# Antibody Fv variants against a TfoX N-terminal domain-containing protein

Target, a TfoX N-terminal domain-containing protein from Eubacteriales: MGYPEDGVVQTWLDALQGLNVRVKKMFGCYCLYCDNQPVGWLHEGVLSLREVGLTYLPDHLKRPSPGDSIQEIPIPLDDCHCLWLPQAVQDTADRRKEQGKGPHERKSRG

Starting Fv, with heavy (HC) and light (LC) chains each numbered sequentially: VH: QVQLQESGPGLVKPSQTLSLTCSFSGFSLTDVRVGVGWIRQPSGKGLEWLAHIDSRDLKFYNPSLKSRLTISKDTSKNQVSLKITSVTAADTAVYFCARFLRAPFALDSWGQGTLVTVSS VL: DIQMTQSTSSLSASVGDRVTITCRASQSIDLLLNWYQQKPGKAVKLLIYWGNVLESGVPSRFSGSGSGTDYTLTISSLQQEDFATYFCQQINSTSMTFGQGTKLEIK

Structure prediction before any mutation:
Amino acid sequence: MGYPEDGVVQTWLDALQGLNVRVKKMFGCYCLYCDNQPVGWLHEGVLSLREVGLTYLPDHLKRPSPGDSIQEIPIPLDDCHCLWLPQAVQDTADRRKEQGKGPHERKSRG
Amino acid sequence: QVQLQESGPGLVKPSQTLSLTCSFSGFSLTDVRVGVGWIRQPSGKGLEWLAHIDSRDLKFYNPSLKSRLTISKDTSKNQVSLKITSVTAADTAVYFCARFLRAPFALDSWGQGTLVTVSS
Amino acid sequence: DIQMTQSTSSLSASVGDRVTITCRASQSIDLLLNWYQQKPGKAVKLLIYWGNVLESGVPSRFSGSGSGTDYTLTISSLQQEDFATYFCQQINSTSMTFGQGTKLEIK
Repeated sequence: MGYPEDGVVQTWLDALQGLNVRVKKMFGCYCLYCDNQPVGWLHEGVLSLREVGLTYLPDHLKRPSPGDSIQEIPIPLDDCHCLWLPQAVQDTADRRKEQGKGPHERKSRG
Repeated sequence: QVQLQESGPGLVKPSQTLSLTCSFSGFSLTDVRVGVGWIRQPSGKGLEWLAHIDSRDLKFYNPSLKSRLTISKDTSKNQVSLKITSVTAADTAVYFCARFLRAPFALDSWGQGTLVTVSS
Repeated sequence: DIQMTQSTSSLSASVGDRVTITCRASQSIDLLLNWYQQKPGKAVKLLIYWGNVLESGVPSRFSGSGSGTDYTLTISSLQQEDFATYFCQQINSTSMTFGQGTKLEIK
């Protein structure tokens, strides 16, 4: 009813093999984590990736405008084998980690 | 601009069914990314989630209240309704409806709330 | 059912202060946590989702942090308009439980 088929979930996970990813079952979808950061969600064959300002994504992806209430980039299953995808997932996780740090933590990592 | 407004009976007698309606504008339940939820707040107390419904008619209920709750939608009227059966004084609260975003699963726009008092 | 505890029910502070409000879950919720602001006579406002992401239009003085069971909302320099009640909410399970709230009052 909103959950991707098991084969679809596995197809995304296979495309991301080599990354530290997992999915968590939620409210008719799966939340995708990379390095323990929630980076997006899977619903009906689409990976909706958190918008974090990546500059190398292909133009056919429908990206939100600044200020839109929904800040996700829908990636169709047809793109699951694209070479940019693993890097996009990893970069999203890395930027999420930076958002979660307070000023003190940022200085200590300097 | 997203707006939600609750309407309800104000006063309901014990054992009756409480019916609430959320009328909204600025979005539609044809959009698979959104839904509408109901939250209540008894006077001087915290918030309690009750139910939500999305564009696919997928319904979720607070497990402690599930047997008494029914949520439904009328997509063409931009309305969502909640019924609570067999009410008692414990159901006296301010009732809010809010838009639910599926990602990130957050209540991003709330109505102002409507007070419902359950009294003999 | 996941219980959310805000151990401080009321907190006094002055304009300009750095304020931290805490929220603890009864089990790990994996950053699936939201923060809301409630003022009398106003609609409840979403501030933070997924533990640390600012909602559009929320001032940058608000930030969220934490992991596992322990989460915080921080206001880096308190403004007059920030005196309100703050609720956390877990979205890890369909019970979607709120904390009981922390009221931030002027000192």

Every structure here is computed, and each effect on binding reflects a model's assessment of the interface rather than a measurement.

## CDR-L3 and CDR-H2 around target Phe27

Introduced into CDR-L3 of the starting Fv, LC Ser93Ala is a predicted improvement for binding. The serine only grazes target Phe27, whereas the alanine rests against target Lys25. Elsewhere, HC Arg56 gains a hydrogen bond to the target Gly2 backbone, HC Arg102 forms a salt bridge with target Glu72, and LC Leu32 meets target Pro38. The benefit may therefore come from a broader settling of the interface. This design becomes the current lead.

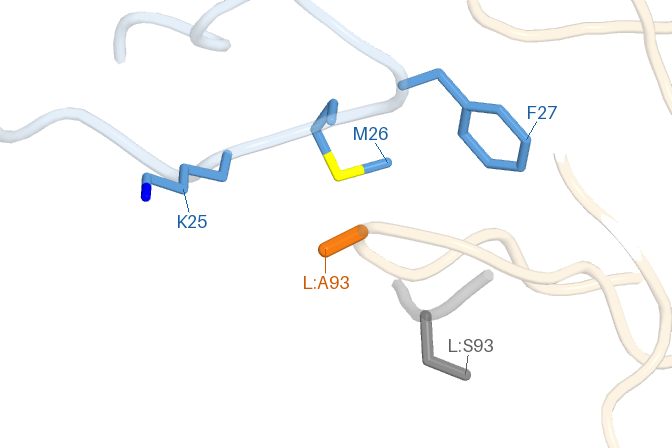
LC Ser93Ala, with the old binder laid onto the new pose, showing serine in gray, alanine in orange and target Lys25, Met26 and Phe27 in blue. These views use one predicted model apiece and draw its polar contacts as dashes; some don't hold up in repeat predictions, and the text doesn't count them.

If the current lead is edited by HC Phe60Thr in CDR-H2, it is expected to bind about as strongly. Threonine lies against target Phe27 as phenylalanine does, suggesting that this contact does not need a second aromatic ring. HC Arg56 loses its bond to the target Gly2 backbone. The substitution is not kept.

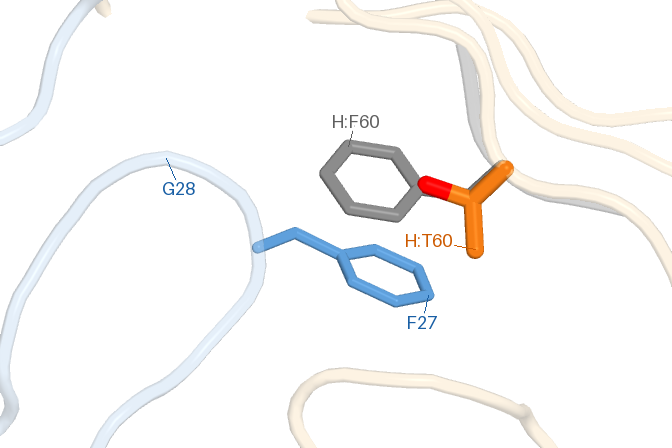
HC Phe60Thr beside target Phe27 and Gly28.

Engineered into the current lead, HC Phe60Leu preserves modelled binding. Leucine also contacts target Phe27, and the same HC Arg56 bond disappears. Aromatic, aliphatic and small polar side chains all seem adequate here, and HC Phe60 stays.

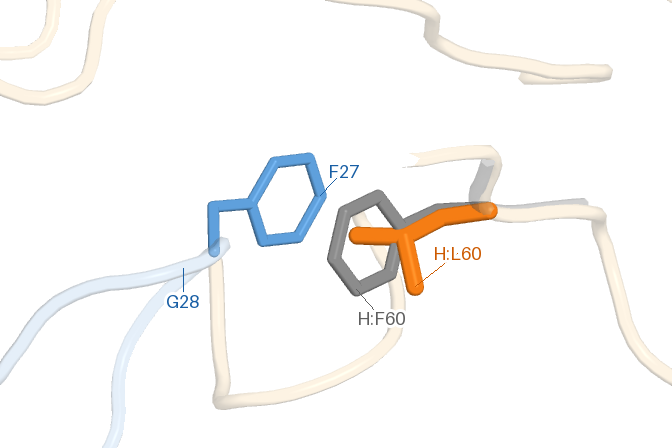
HC Phe60Leu beside target Phe27 and Gly28.

## CDR-L2 and CDR-L1 along the target's helix and strands

In CDR-L2, LC Val53Glu is a neutral change for predicted binding. Valine only brushes target Arg50, Arg96 and Gln99, while glutamate forms salt bridges with both arginines and lies against Arg96. The charges are complementary, but the cost of stripping water from them may cancel the attraction. The current lead is unchanged.

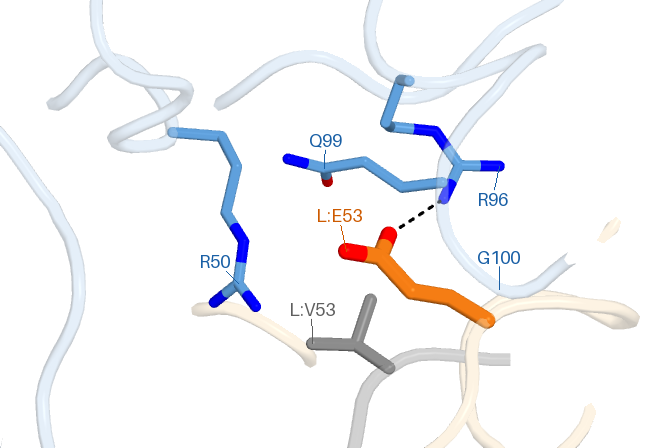
LC Val53Glu with target Arg50, Arg96, Gln99 and Gly100.

With LC Asp30Glu in CDR-L1, the Fv is predicted to bind just as strongly. Either acid pairs with target Arg22 and Lys24, and meets target Tyr33 through packing and a backbone hydrogen bond. LC Leu32 gains contact with target Lys24, while HC Arg102 loses target Cys29 and Glu72. This basic patch apparently accepts either chain length, and aspartate stays.

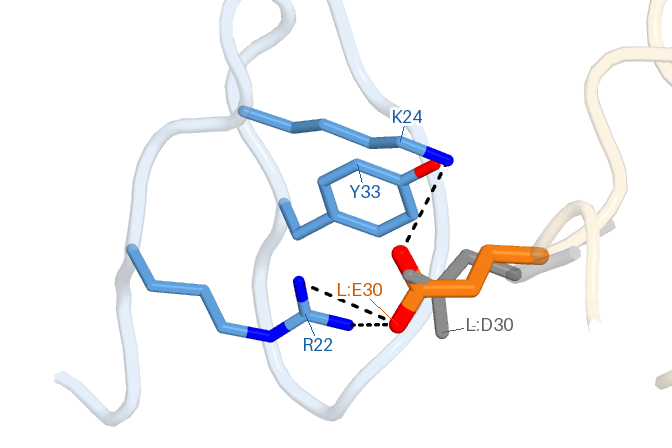
LC Asp30Glu with target Arg22, Lys24 and Tyr33.

Built into the same loop, LC Leu32Trp loosens computed binding. Leucine sits against target Met26, Tyr33 and Pro38. Tryptophan keeps these, reaches target Cys31 and hydrogen-bonds to Tyr33. However, LC Asp30 loses its backbone bond to that tyrosine, HC Phe105 leaves target Cys29, and HC Arg56 replaces HC Arg102 in bonding to target His43. The bulky indole may win its contacts at the expense of the surrounding fit, and it is dropped.

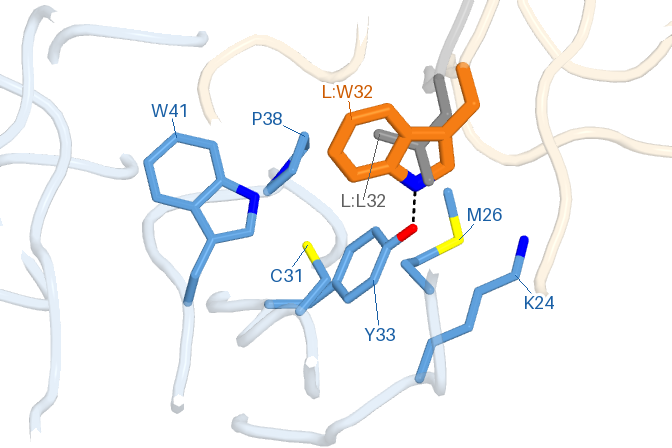
LC Leu32Trp among target Met26, Cys31, Tyr33 and Pro38.

Back in CDR-L2, LC Val53Tyr is predicted to be neutral for binding. The ring packs against target Arg50 and Arg96, which valine hardly reaches, but LC Trp50 loses its own contact with Arg50, so one aromatic may simply displace another. HC Arg56 and HC Arg102 also lose links to target Gly2 and Cys29, respectively. Tyrosine is not carried forward.

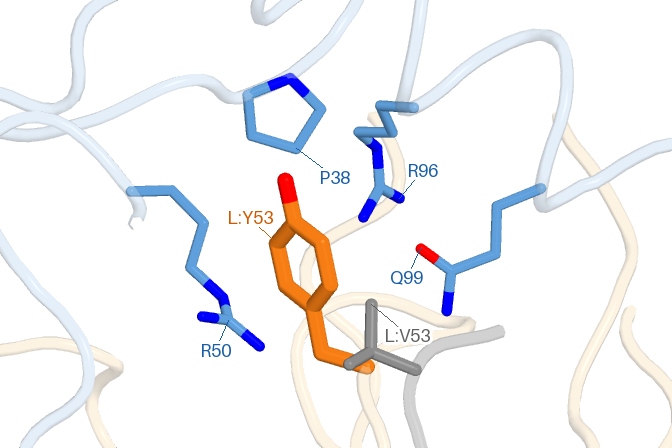
LC Val53Tyr with target Pro38, Arg50, Arg96 and Gln99.

If the current lead takes LC Val53Ser instead, its expected binding is again about the same. The hydroxyl turns valine's glancing contacts into hydrogen bonds with target Arg96 and Gln99, while target His43 exchanges HC Arg102 for HC Val32 and HC Arg56. With such different side chains faring alike, LC position 53 seems to contribute little. Valine stays.

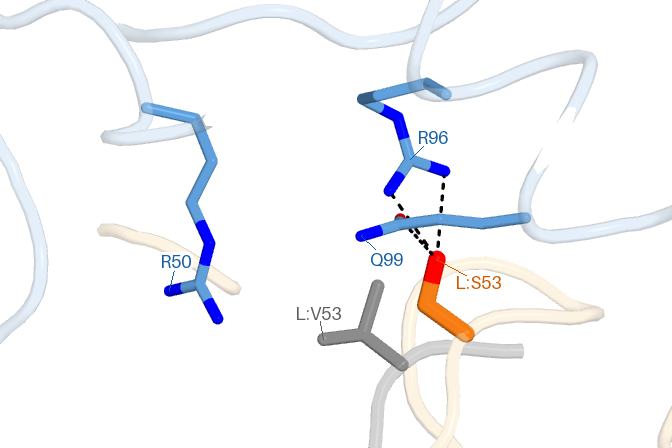
LC Val53Ser with target Arg50, Arg96 and Gln99.

## CDR-L3 beside target Phe27

Engineered into CDR-L3, LC Ser95Thr preserves predicted binding. Both residues only skim target Phe27, so the added methyl group appears to find nothing useful to cover. The current lead stands.

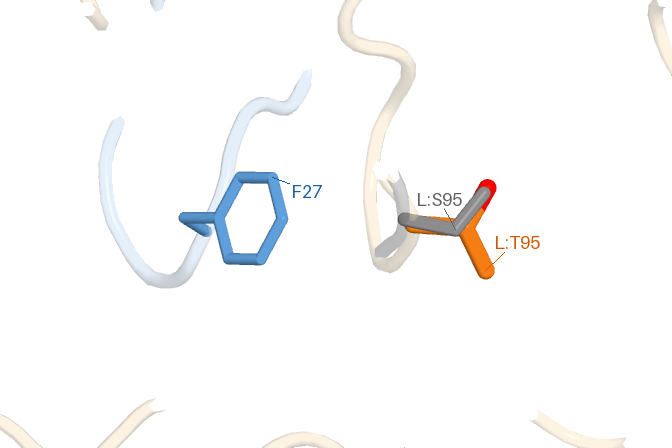
LC Ser95Thr near target Phe27.

At the same position, LC Ser95Met is a neutral change for computed binding. Despite its length, methionine engages target Phe27 no more than serine does. HC Arg56 loses a hydrogen bond to the target Gly28 backbone and LC Leu32 leaves target Pro38, without evident cost. Serine is retained.

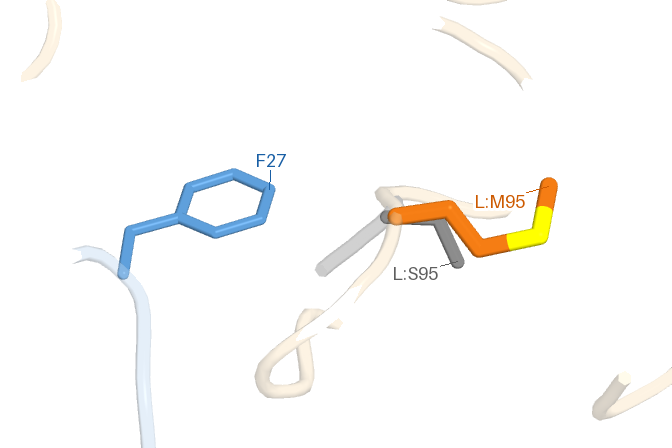
LC Ser95Met near target Phe27.

## CDR-H1 at target Ile70

Edited by HC Arg33Tyr in CDR-H1, the Fv is expected to bind as strongly as before. Arginine lies against target Ile70 and Glu72, while tyrosine keeps the Ile70 contact and hydrogen-bonds to target Ser48. The salt bridge from HC Arg102 to target Glu72 is lost, so gains and losses may balance. HC Arg33 stays.

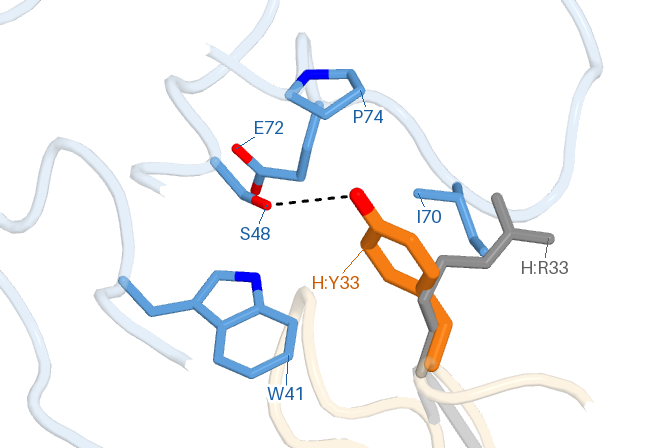
HC Arg33Tyr with target Trp41, Ser48, Ile70 and Glu72.

## The surface around target Met26

Placed in CDR-L3, LC Ala93Val maintains modelled binding. Valine keeps alanine's contact with target Lys25 and extends to target Met26, and HC Val32 picks up target His43. Possibly offsetting this, HC Arg102 loses target Cys29 and Glu72, and LC Trp50 loses target Trp41. Alanine remains in the current lead.

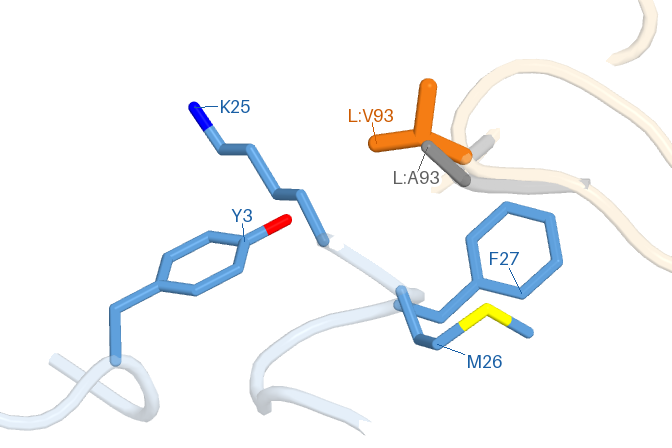
LC Ala93Val with target Tyr3, Lys25, Met26 and Phe27.

Introduced into CDR-L1, LC Leu32Val is neutral for predicted binding. The shorter side chain holds target Met26 but gives up target Tyr33 and Pro38, suggesting that those contacts are dispensable for this residue. LC Asp30 gains packing with target Lys24 and HC Val32 with target His43, while HC Arg102 leaves target Cys29 and His43. Valine is not adopted.

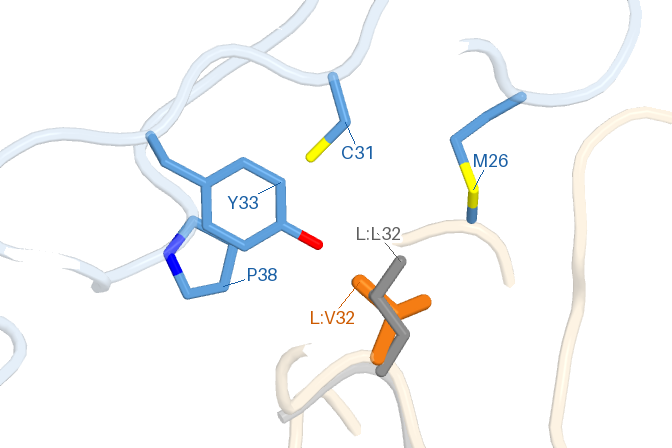
LC Leu32Val among target Met26, Cys31, Tyr33 and Pro38.

## CDR-H3

If CDR-H3 carries HC Phe105Leu, the Fv is predicted to bind about as strongly. Phenylalanine covers target Met26 and Cys29, and leucine covers only Met26. A smaller hydrophobic group seems sufficient against the nonpolar methionine, but offers no advantage, so phenylalanine stays.

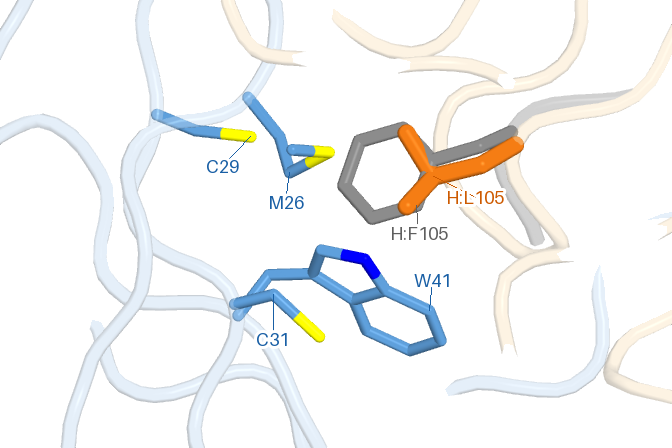
HC Phe105Leu with target Met26, Cys29, Cys31 and Trp41.

Engineered into the neighboring position, HC Pro104Met tightens predicted binding. Proline has no consistent contact with the target, methionine only grazes target Ser69, and HC Ala103 loses its packing against target Trp41. These contacts do not explain the gain. Removing proline's backbone constraint might let the loop sit more comfortably. This design, which also carries LC Ala93, becomes the current lead.

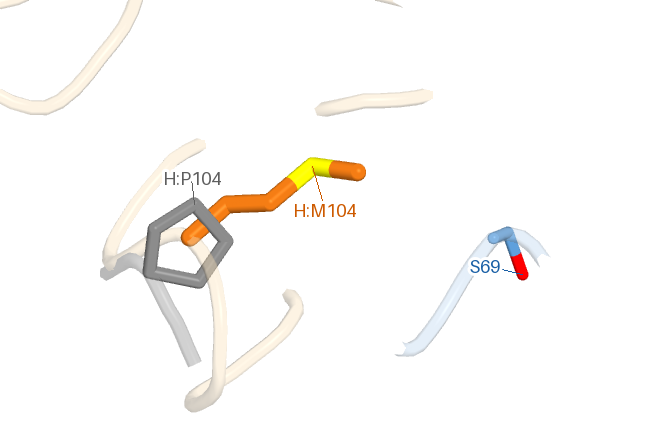
HC Pro104Met near target Ser69.

## The light chain at target Met26 and Phe27

Added to CDR-L1 of the new lead, LC Leu32Met is an improvement for computed binding. Here leucine touches target Met26, Cys31, Tyr33 and Pro38, whereas methionine keeps only Met26 and Pro38. HC Arg33 also gains contact with target Trp41. A flexible, unbranched side chain may fit this surface more easily than branched leucine and valine or bulky tryptophan, although the valine and tryptophan designs lack HC Met104. The substitution joins the current lead.

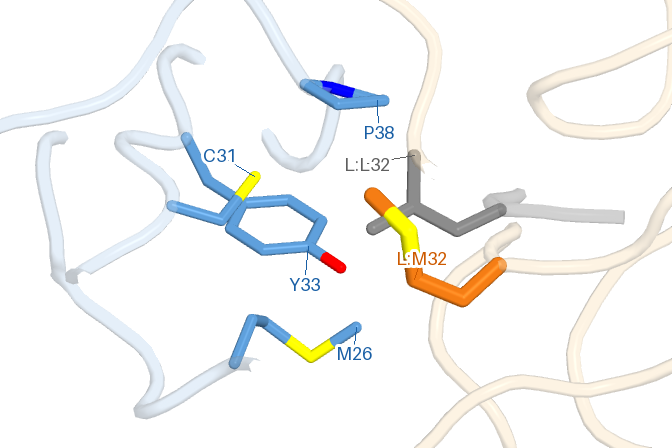
LC Leu32Met among target Met26, Cys31, Tyr33 and Pro38.

If LC Ala93Ser restores the starting residue in CDR-L3, the Fv is expected to bind just as strongly. Both residues now rest against target Lys25 and make a backbone-to-backbone hydrogen bond with target Phe27. Alanine's earlier advantage therefore seems to depend on the surrounding sequence. The current lead keeps alanine.

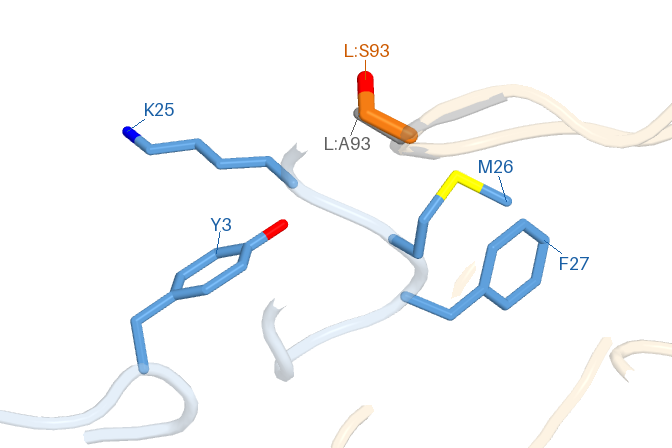
LC Ala93Ser with target Tyr3, Lys25, Met26 and Phe27.

Built into the same loop, LC Ile91Val preserves modelled binding. Valine is a carbon shorter but still meets target Met26 and Phe27, so either branched hydrophobic residue appears to serve. Isoleucine is retained.

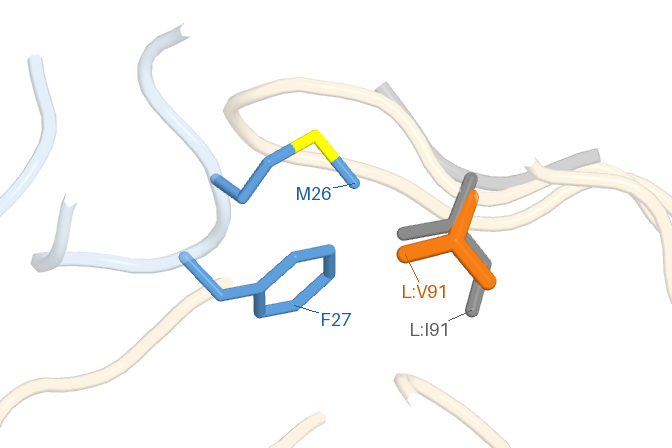
LC Ile91Val beside target Met26 and Phe27.

## The whole interface

The best design combines LC Ser93Ala, HC Pro104Met and LC Leu32Met. Its predicted binding is far better than that of the starting Fv, and its interface is modelled with confidence.

Final Fv: VH: QVQLQESGPGLVKPSQTLSLTCSFSGFSLTDVRVGVGWIRQPSGKGLEWLAHIDSRDLKFYNPSLKSRLTISKDTSKNQVSLKITSVTAADTAVYFCARFLRAMFALDSWGQGTLVTVSS VL: DIQMTQSTSSLSASVGDRVTITCRASQSIDLMLNWYQQKPGKAVKLLIYWGNVLESGVPSRFSGSGSGTDYTLTISSLQQEDFATYFCQQINATSMTFGQGTKLEIK

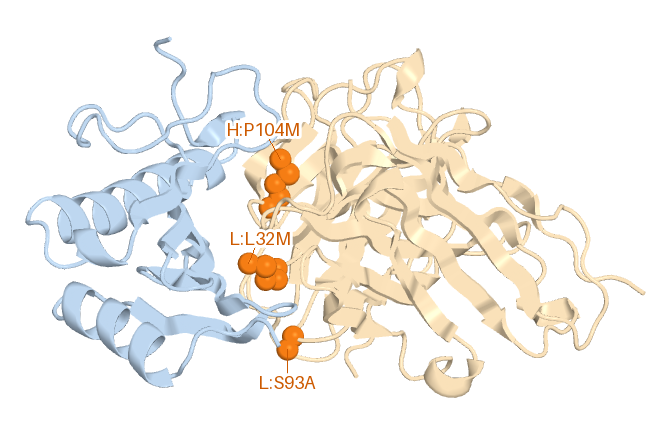
The final complex, with the target in pale blue, the binder in pale orange, and the side chains from LC Ser93Ala, HC Pro104Met and LC Leu32Met as orange spheres.

The predictions favor a hydrophobic center built around target Met26 and Phe27. LC Met32, LC Ile91 and HC Phe105 cover the methionine, while HC Trp49, HC His52, HC Phe60, LC Ile91 and LC Met96 surround the ring. Smaller side chains are individually tolerated at HC positions 60 and 105 and LC position 91. Methionine is the preferred residue among those tried at LC position 32 and HC position 104, and a small residue suffices at LC position 93.

Around this center, the favored design places an acid at LC position 30 against target Arg22 and Lys24. Aromatic LC Tyr49 and LC Trp50 meet target Arg50, and polar LC Asn52 bonds to target Arg96. HC Arg56 pairs with target Glu44, while HC Arg33 and CDR-H3 cover target Trp41, Ile70 and Glu72. Most of these binder positions are not varied, so their roles rest on modelled contacts alone.

The predictions argue against bulky tryptophan at LC position 32 and against keeping proline at HC position 104. They give no reward for extra salt bridges, hydrogen bonds or ring packing at LC position 53, or for more length at LC position 95. Overall, they appear to favor side chains that fit without crowding their neighbors over those that simply add contacts.